# Side-chain swaps in a nanobody against a Phaeobacter helix-turn-helix domain protein

The target is a helix-turn-helix domain protein from Phaeobacter.

Target sequence: MTATYDTIAMRERLQALLEEHGVSMRVASIKGESTPGYLHSVIKGGAEPTVQKLAQICSANGFSLAYVLFGFEVSPETERLMALMEKEPQARDGILSLLDKK

Starting nanobody, numbered sequentially rather than by an antibody scheme: QVKLEESGGGLVQAGRSLRLSCAASEHTSSIVYMGWFRQAPGKERESVAVISVFSGRASYADSVKGRFTISRDNAKKTLYLQMNSLKPEDTAVYYCAARGNGEPGLGSWGQGTQVTVSS

Predicted starting complex, target first:
């Protein structure tokens, strides 16, 4: 799976998370120790956020930075599996063959 | 598509507690966020509590913070809402909802369970 950054989709995901959490752009910005208007400028105003600011805001509000940026995240269990597969090339190749047979 | 079924609602006296459950069916989609939402008569549906499945971090509406606790049992794929110190203002239909990995928003909703808090 290839993660691709799409600014429009990123803004849409961020807005959806705010709505789902019941948190305003202003409150979420302040939680991330940013100016009250920061998220409004990013989501509505077209400003380009820094990774540092997005990470701070996501962490403070319980949002996944990976999900916000790319629309997908990998579970800790899957990350562990990937690490183990790098140590076991034949097991990795067998699993890939099985999954690719769709 | 994840099927969600709420349970645990009912009539309860103010000041008492209630625990809601939301069972998720086995499906191929990866759930990344779940939450509880409520709608009182004449009001818009509002977020009550949400939890990130992978991190376990929770977020709460100001009106319930300190009284309600959201949690999830990954093994049972069940979401819970522990509601303590209930008030008549908590009276509503409570909905469970989930967002799958890669989805732009909450795509799966339960049918709701009624919670009525009497004074």
């Amino acid at each position: 799976m290839t993660a691709t950054y799409d600014t429009i989709a990123m803004r849409e995901r961020l807005q959806a998370l705010l709505e789902e959490h019941g948190v305003s752009m202003r409150v979420a910005s302040i939680k991330g120790e940013s100016t009250p208007g920061y998220l409004h400028s990013v989501i509505k105003g077209g400003a380009e956020p820094t990774v540092q600011k997005l990470a701070q805001i996501c962490s403070a509000n319980g949002f996944s930075l990976a999900y916000v940026l790319f629309g997908f995240e990998v579970s800790p269990e899957t990350e562990r599996l990937m690490a183990l597969m790098e140590k076991e090339p034949q097991a990795r190749d067998g699993i890939l063959s099985l999954l690719d047979k769709k | 598509q994840v099927k969600l079924e709420e349970s645990g609602g009912g009539l309860v006296q103010a000041g008492r507690s209630l625990r809601l459950s939301c069972a998720a069916s086995e499906h191929t989609s990866s759930i990344v966020y779940m939450g509880w939402f409520r709608q009182a008569p004449g009001k818009e549906r509002e977020s009550v509590a949400v939890i990130s499945v992978f991190s376990g971090r929770a977020s709460y509406a100001d009106s319930v913070k300190g009284r309600f606790t959201i949690s999830r049992d990954n093994a049972k794929k069940t979401l819970y809402l522990q509601m303590n110190s209930l008030k008549p203002e908590d009276t509503a239909v409570y909905y469970c909802a989930a967002r799958g990995n890669g989805e732009p928003g909450l795509g799966s909703w339960g049918q709701g369970t009624q919670v009525t808090v009497s004074s």

Every structure and outcome here comes from computational prediction, not from an experiment.

## Tyr33→Ala, Arg57→Tyr, Gly102→Phe

Should the mutant with Tyr33→Ala, Arg57→Tyr and Gly102→Phe be considered a gain-of-binding variant?

Result: Yes, predicted binding is far stronger than at the start, and this mutant becomes the reference for further swaps.

In CDR2, Arg57 hydrogen-bonds to the backbone of target Ser59, whereas Tyr57 bonds to that of Ala60 and lies against Asn61 as well as Gly62. In CDR3, Phe102 keeps glycine's backbone bond to target Gly71 and adds packing against Phe72. In CDR1, Ala33 gives up tyrosine's contacts with target Leu17 and Gly62. The new rings plausibly outweigh that loss, though no single swap can take the credit.

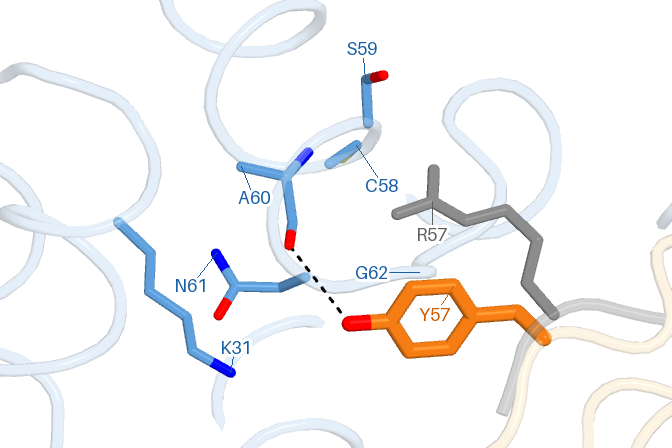
Arg57→Tyr, with the old side chain gray, the new one orange, and target Lys31 and Cys58 through Gly62 blue. These views use one predicted model apiece and draw its polar contacts as dashes; some don't hold up in repeat predictions, and the text doesn't count them.

## Pro104→Asn

Is the Pro104→Asn mutant predicted to bind the target more strongly?

Result: Yes, it is predicted to bind more strongly, and it becomes the reference.

Pro104 in CDR3 only grazes target Glu12, Arg13, Ala16 and Tyr67. Asn104 settles against Glu12, perhaps because a polar, less constrained residue fits this charged helix better.

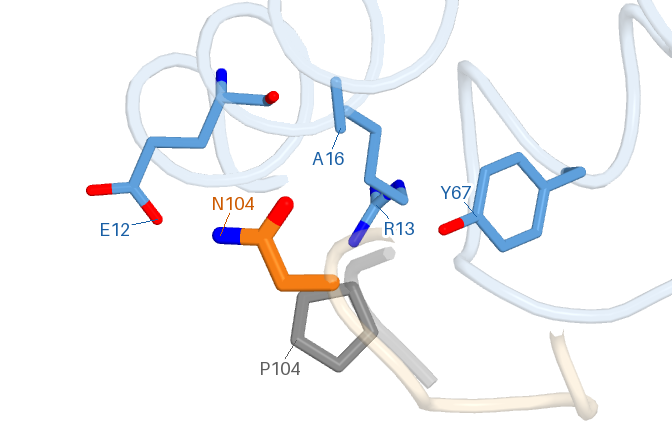
Pro104→Asn beside target Glu12, Arg13, Ala16 and Tyr67.

## Arg99→Tyr, Phe102→Asp, Asn104→His

Is the mutant with Arg99→Tyr, Phe102→Asp and Asn104→His an improvement over the reference?

Result: No, it is predicted to be a large step backward.

The mutant cannot be placed reliably, so its contacts are unknown. In the reference, Arg99 in CDR3 forms a salt bridge with target Glu20 and rests on Tyr67. Tyrosine cannot supply that charge, and Asp102 replaces a packing ring with an acid near an already acidic surface. Either could hurt.

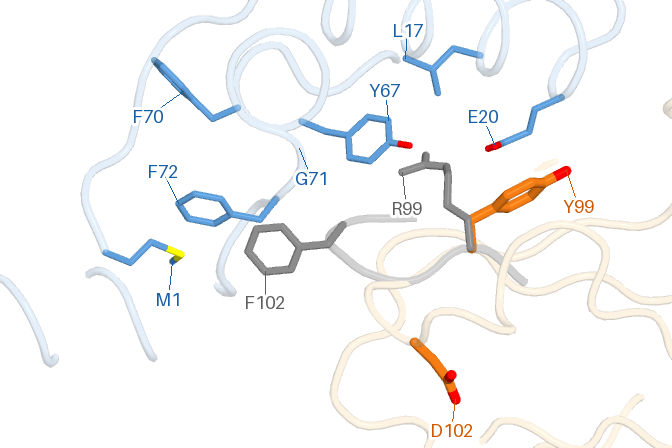
Arg99→Tyr and Phe102→Asp overlaid on the reference pose, near target Glu20, Tyr67, Gly71 and Phe72.

## Tyr57→Ser, Phe102→Gly, Asn104→Pro

Briefly, what do Tyr57→Ser, Phe102→Gly and Asn104→Pro do to binding?

Result: They impair predicted binding, so the reference stays.

Ser57 loses tyrosine's hold on target Ala60 through Gly62, and Gly102 only brushes target Gly71 and Phe72. New contacts appear, including a bond from the Pro104 backbone to target Tyr67 and a salt bridge from Arg99 to target Glu73, but they apparently cannot replace the rings.

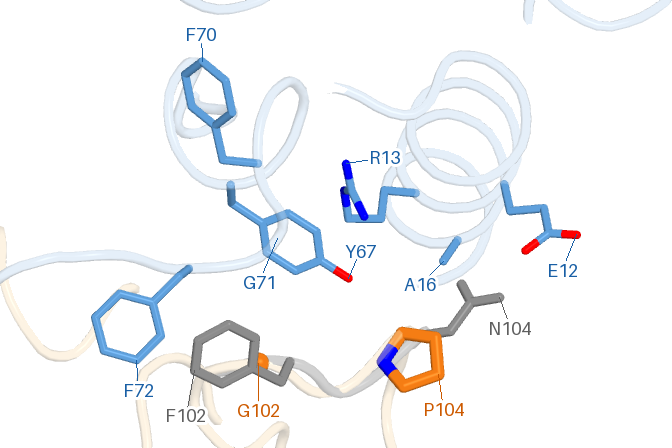
Phe102→Gly and Asn104→Pro near target Glu12, Tyr67, Gly71 and Phe72.

## Phe54→Leu, Asn101→Arg, Glu103→Arg

What happens to affinity when Phe54→Leu, Asn101→Arg and Glu103→Arg enter the binder?

Result: Predicted affinity falls sharply, and the swaps are dropped.

No dependable complex emerges. In the reference, Phe54 in CDR2 covers target Glu73 through Ser75, while Asn101 in CDR3 touches target Phe72 and bonds to the Glu73 backbone. Arginines might seem suited to an acidic target, but their bulk may disturb this fit.

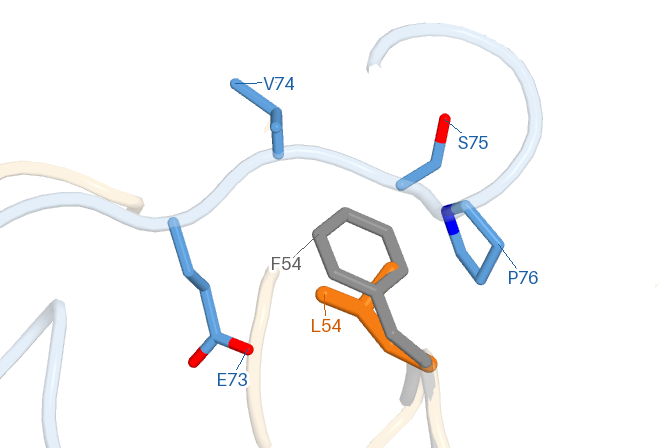
Phe54→Leu overlaid on the reference pose, beside target Glu73 through Pro76.

## Phe54→Leu, Glu103→Ala, Leu106→Val

Is there any binding benefit from Phe54→Leu, Glu103→Ala and Leu106→Val?

Result: None. The set is a large predicted liability and is discarded.

Leu54 still covers the same target loop, and Ala103 keeps its backbone bond to target Tyr67. The shorter Val106 in CDR3 loses leucine's packing against target Glu20, and Asn104 leaves target Glu12. A looser hold on that helix may contribute.

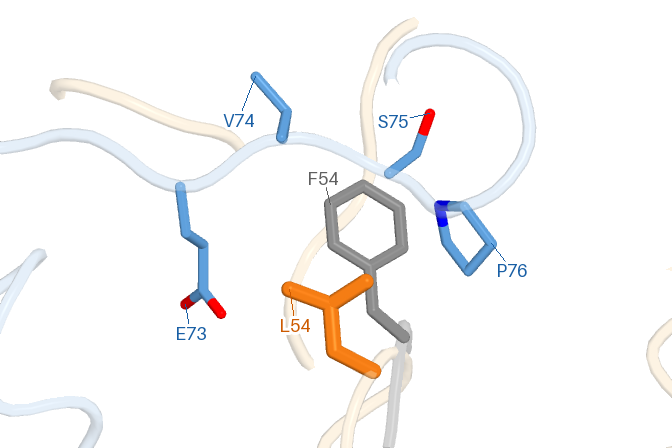
Phe54→Leu beside target Glu73, Val74, Ser75 and Pro76.

## Phe54→Tyr, Arg99→Lys, Asn101→Tyr

Do Phe54→Tyr, Arg99→Lys and Asn101→Tyr make a gain-of-binding mutant?

Result: No, it loses much of its predicted binding, and the reference stands.

Its position on the target is uncertain. Lys99 keeps the charge but lacks arginine's flat guanidinium group, which may suit target Glu20 and Tyr67 together. Tyrosines at 54 and 101 could also crowd the target loop around Glu73.

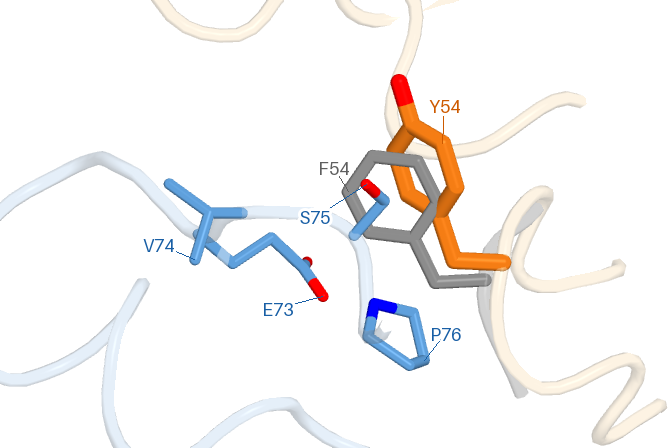
Phe54→Tyr overlaid on the reference pose, beside target Glu73 through Pro76.

## Phe102→Leu, Glu103→Tyr, Gly105→Val

Is the mutant with Phe102→Leu, Glu103→Tyr and Gly105→Val predicted to bind more strongly?

Result: No, it is expected to bind far more weakly and is set aside.

Without a trustworthy structure, only the old contacts offer clues. Leu102 removes the ring that meets target Phe72. Gly105 in CDR3 skims target Ala16 and Tyr67, where a branched valine may lack room or strain the loop.

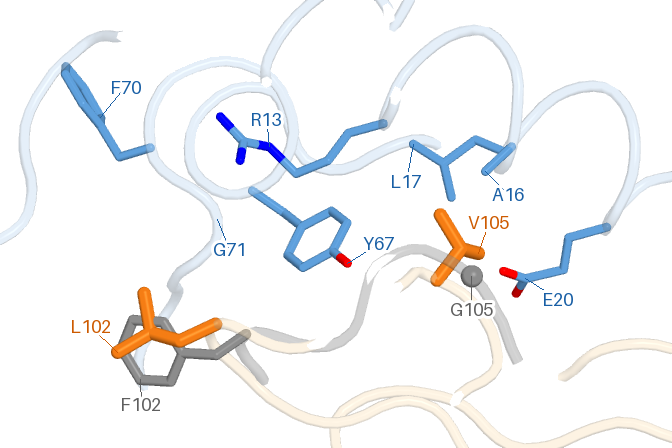
Phe102→Leu and Gly105→Val near target Ala16, Glu20, Tyr67 and Gly71.

## Tyr57→Phe

Is the Tyr57→Phe mutant an improvement over the reference?

Result: No, predicted binding is on par, so Tyr57 stays.

Phe57 still lies against target Asn61 and Gly62 but loses the hydrogen bond to the Ala60 backbone. Asn104 also slips off target Glu12. Since only a hydroxyl is removed, the ring appears to be the useful part of Tyr57.

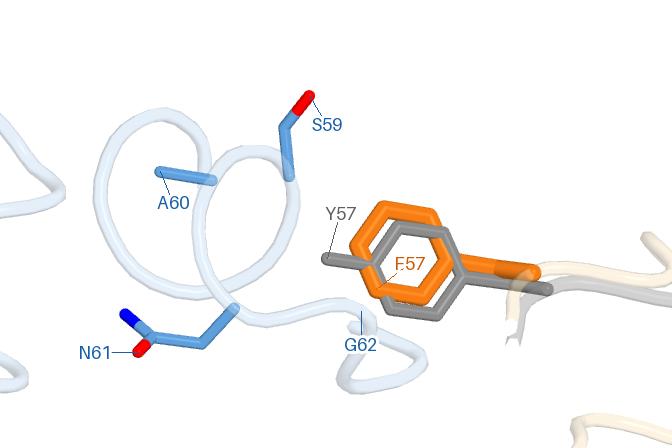
Tyr57→Phe beside target Ser59, Ala60, Asn61 and Gly62.

## Phe54→Leu, Gly100→Met, Gly105→Leu

In short, how do Phe54→Leu, Gly100→Met and Gly105→Leu affect binding?

Result: They severely impair predicted binding and are not kept.

No convincing binding arrangement is found. Both CDR3 glycines lightly touch target Tyr67 in the reference, so large side chains could collide with it or reshape the loop. The share due to Leu54 cannot be separated.

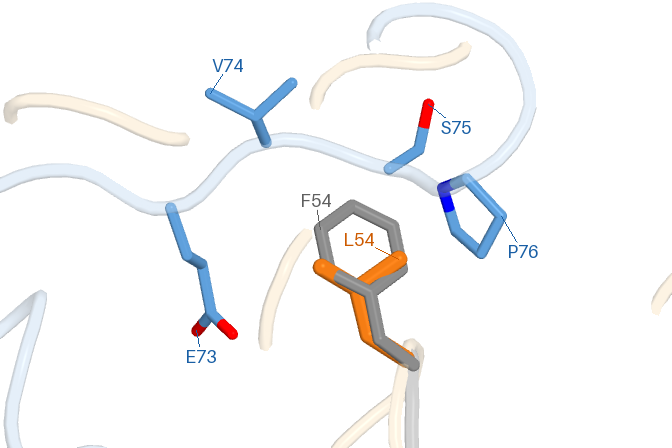
Phe54→Leu with target Glu73 through Pro76.

## Val32→Tyr, Tyr57→His, Ser59→Thr

What happens to affinity with Val32→Tyr, Tyr57→His and Ser59→Thr in the binder?

Result: Computed affinity falls steeply, leaving the reference unchanged.

Tyr32 in CDR1 keeps valine's contact with target Glu73, bonds to its backbone and reaches Val74. Thr59 in CDR2 keeps serine's bond to target His21 and adds packing. Against this, His57 retains only target Gly62, and Asn104 loses target Glu12. These mixed changes do not readily explain so large a fall.

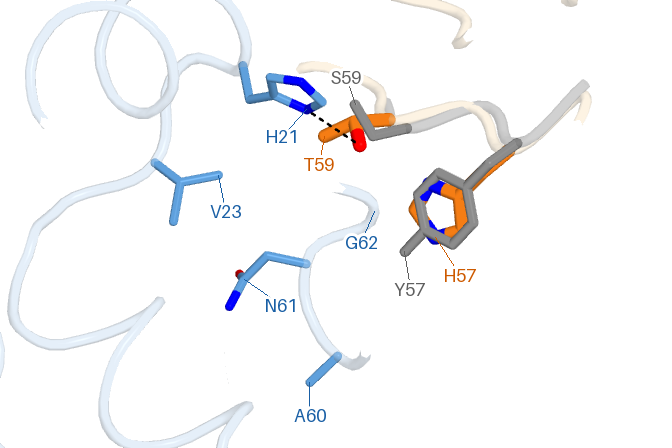
Tyr57→His and Ser59→Thr near target His21, Val23 and Ala60 through Gly62.

## Val53→Leu, Phe54→Leu, Tyr57→Ser

Does any binding benefit come from Val53→Leu, Phe54→Leu and Tyr57→Ser?

Result: None. They are a predicted liability and are left behind.

Position 53 in CDR2 makes no lasting contact either way, and Leu54 keeps phenylalanine's partners. Ser57 again lets go of target Ala60 through Gly62, a plausible cause of the decline, even though Arg99 gains a salt bridge to target Glu73 and Asn104 shifts from target Glu12 to Arg13.

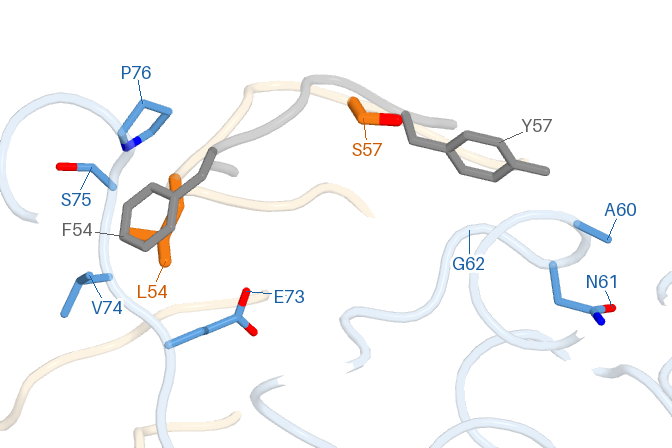
Phe54→Leu and Tyr57→Ser near target Ala60 through Gly62 and Glu73 through Pro76.

## Tyr57→Ser, Ala58→Thr, Asn101→Phe

Should Tyr57→Ser, Ala58→Thr and Asn101→Phe together count as a gain in binding?

Result: No, the predicted loss is large, and the reference holds.

Ser57 only grazes target Gly62, and neighbouring Thr58 has no stable partner. Phe101 still meets target Phe72 but loses asparagine's bond to the Glu73 backbone. The backbone bond from Phe102 to target Gly71 and the contact from Val32 to target Glu73 also vanish, suggesting that Asn101 helps align the binder along this loop.

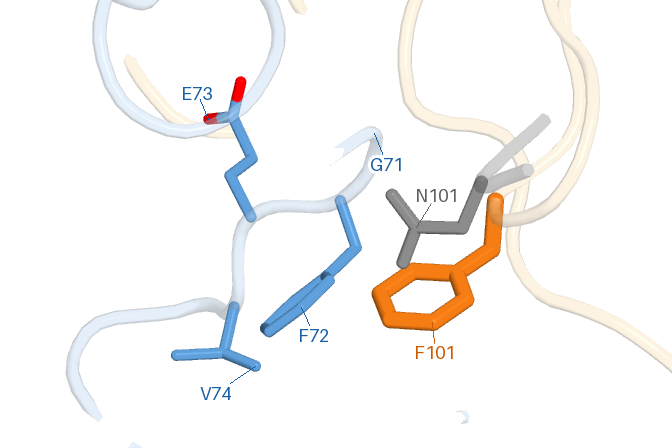
Asn101→Phe beside target Gly71, Phe72, Glu73 and Val74.

## Ala58→Thr, Ser59→Asn, Asn104→Val

Is the mutant with Ala58→Thr, Ser59→Asn and Asn104→Val predicted to bind more strongly?

Result: Yes, modelled binding is stronger, and it becomes the reference.

Val104 rests against target Arg13 as well as Glu12, perhaps using the nonpolar stems of those charged side chains. Asn59 bonds to the backbone of target His21, whereas serine bonds to its side chain, and Tyr57 now touches His21 too. Thr58, like alanine, makes no lasting contact. The gain belongs to the set as a whole.

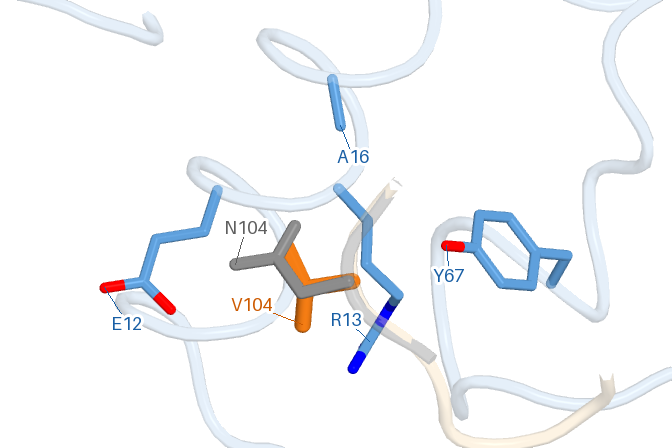
Asn104→Val beside target Glu12, Arg13, Ala16 and Tyr67.

## Val50→His, Arg99→Tyr, Phe102→His

Do Val50→His, Arg99→Tyr and Phe102→His improve on the reference?

Result: No, they are a major predicted setback and are rejected.

The mutant has no reliable placement. In the reference, Val50 in CDR2 sits against target Glu20 and His21, where histidine may be too bulky. Tyr99 again removes the charge that pairs with target Glu20, and His102 offers target Phe72 a more polar ring.

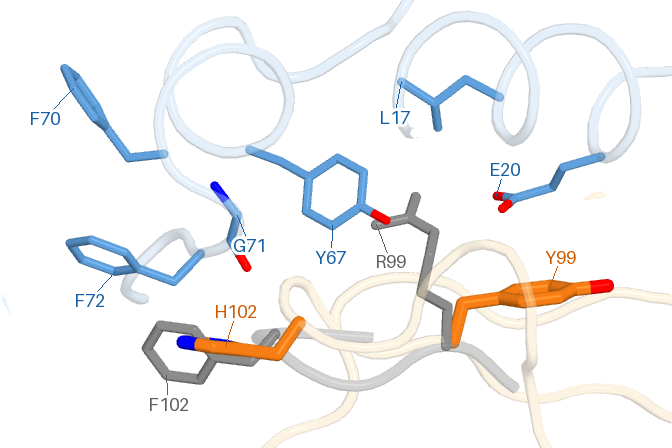
Arg99→Tyr and Phe102→His overlaid on the reference pose, near target Glu20, Tyr67, Gly71 and Phe72.

## Ser52→Gly, Glu103→Asp, Gly105→Lys

Briefly, what do Ser52→Gly, Glu103→Asp and Gly105→Lys mean for binding?

Result: They greatly impair predicted binding and are not carried forward.

Gly52 in CDR2 gives up a faint touch on target Gly62, and Asp103 keeps its backbone bond to target Tyr67. The Gly105 backbone also bonds to Tyr67 in this reference. With Lys105 that bond passes to Val104, and Tyr57 leaves target His21. A side chain at 105 may shift CDR3, though no mutant tests this alone.

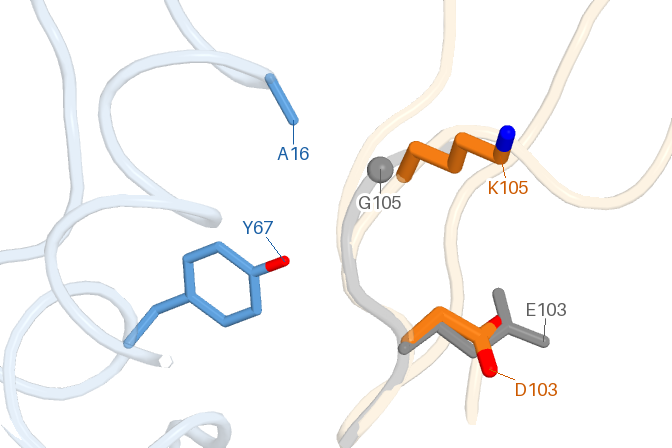
Gly105→Lys and Glu103→Asp near target Ala16 and Tyr67.

## What this target wants from a binder

The best design carries Tyr33→Ala, Arg57→Tyr, Ala58→Thr, Ser59→Asn, Gly102→Phe and Pro104→Val. Its interface is confidently modelled, and its predicted binding is far stronger than at the start.

Final sequence: QVKLEESGGGLVQAGRSLRLSCAASEHTSSIVAMGWFRQAPGKERESVAVISVFSGYTNYADSVKGRFTISRDNAKKTLYLQMNSLKPEDTAVYYCAARGNFEVGLGSWGQGTQVTVSS

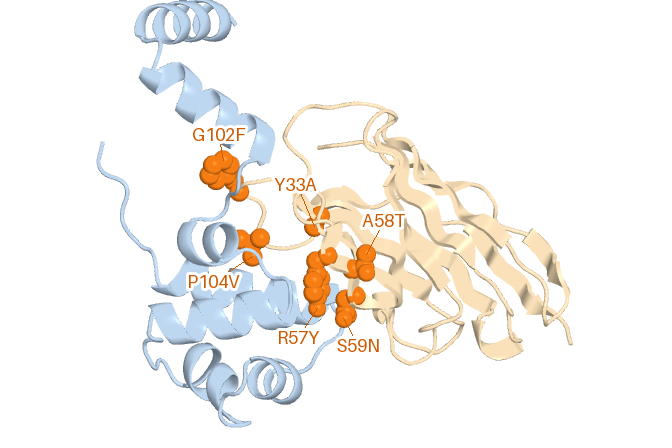
The whole final complex, with the target pale blue, the binder pale orange and side chains that differ from the start as orange spheres.

The predictions favor a binder that surrounds target Glu20. Arg99 supplies the salt bridge, Val50, Leu106 and framework Phe37 supply nonpolar packing, and framework Ser47 bonds to its backbone. Along the same helix, the best design sets polar Asn59 against target His21 and compact Val104 against target Glu12 and Arg13.

They also favor aromatic rings on the target's loops and helix ends: tyrosine or phenylalanine at 57 over target Asn61 and Gly62, Phe102 against target Phe72, and Phe54 along target Glu73 through Pro76. In the final model, Tyr57 also bonds to target Lys31. Small, polar Asn101 and the CDR3 backbone provide hydrogen bonds to target Glu73, Gly71 and Tyr67.

The predictions disfavor replacing Arg99, enlarging Asn101, Gly100 or Gly105, shortening Leu106, putting serine or histidine at 57, or giving up phenylalanine at 54 or 102. These cautions all come from combined swaps, so each is an inference about the individual position.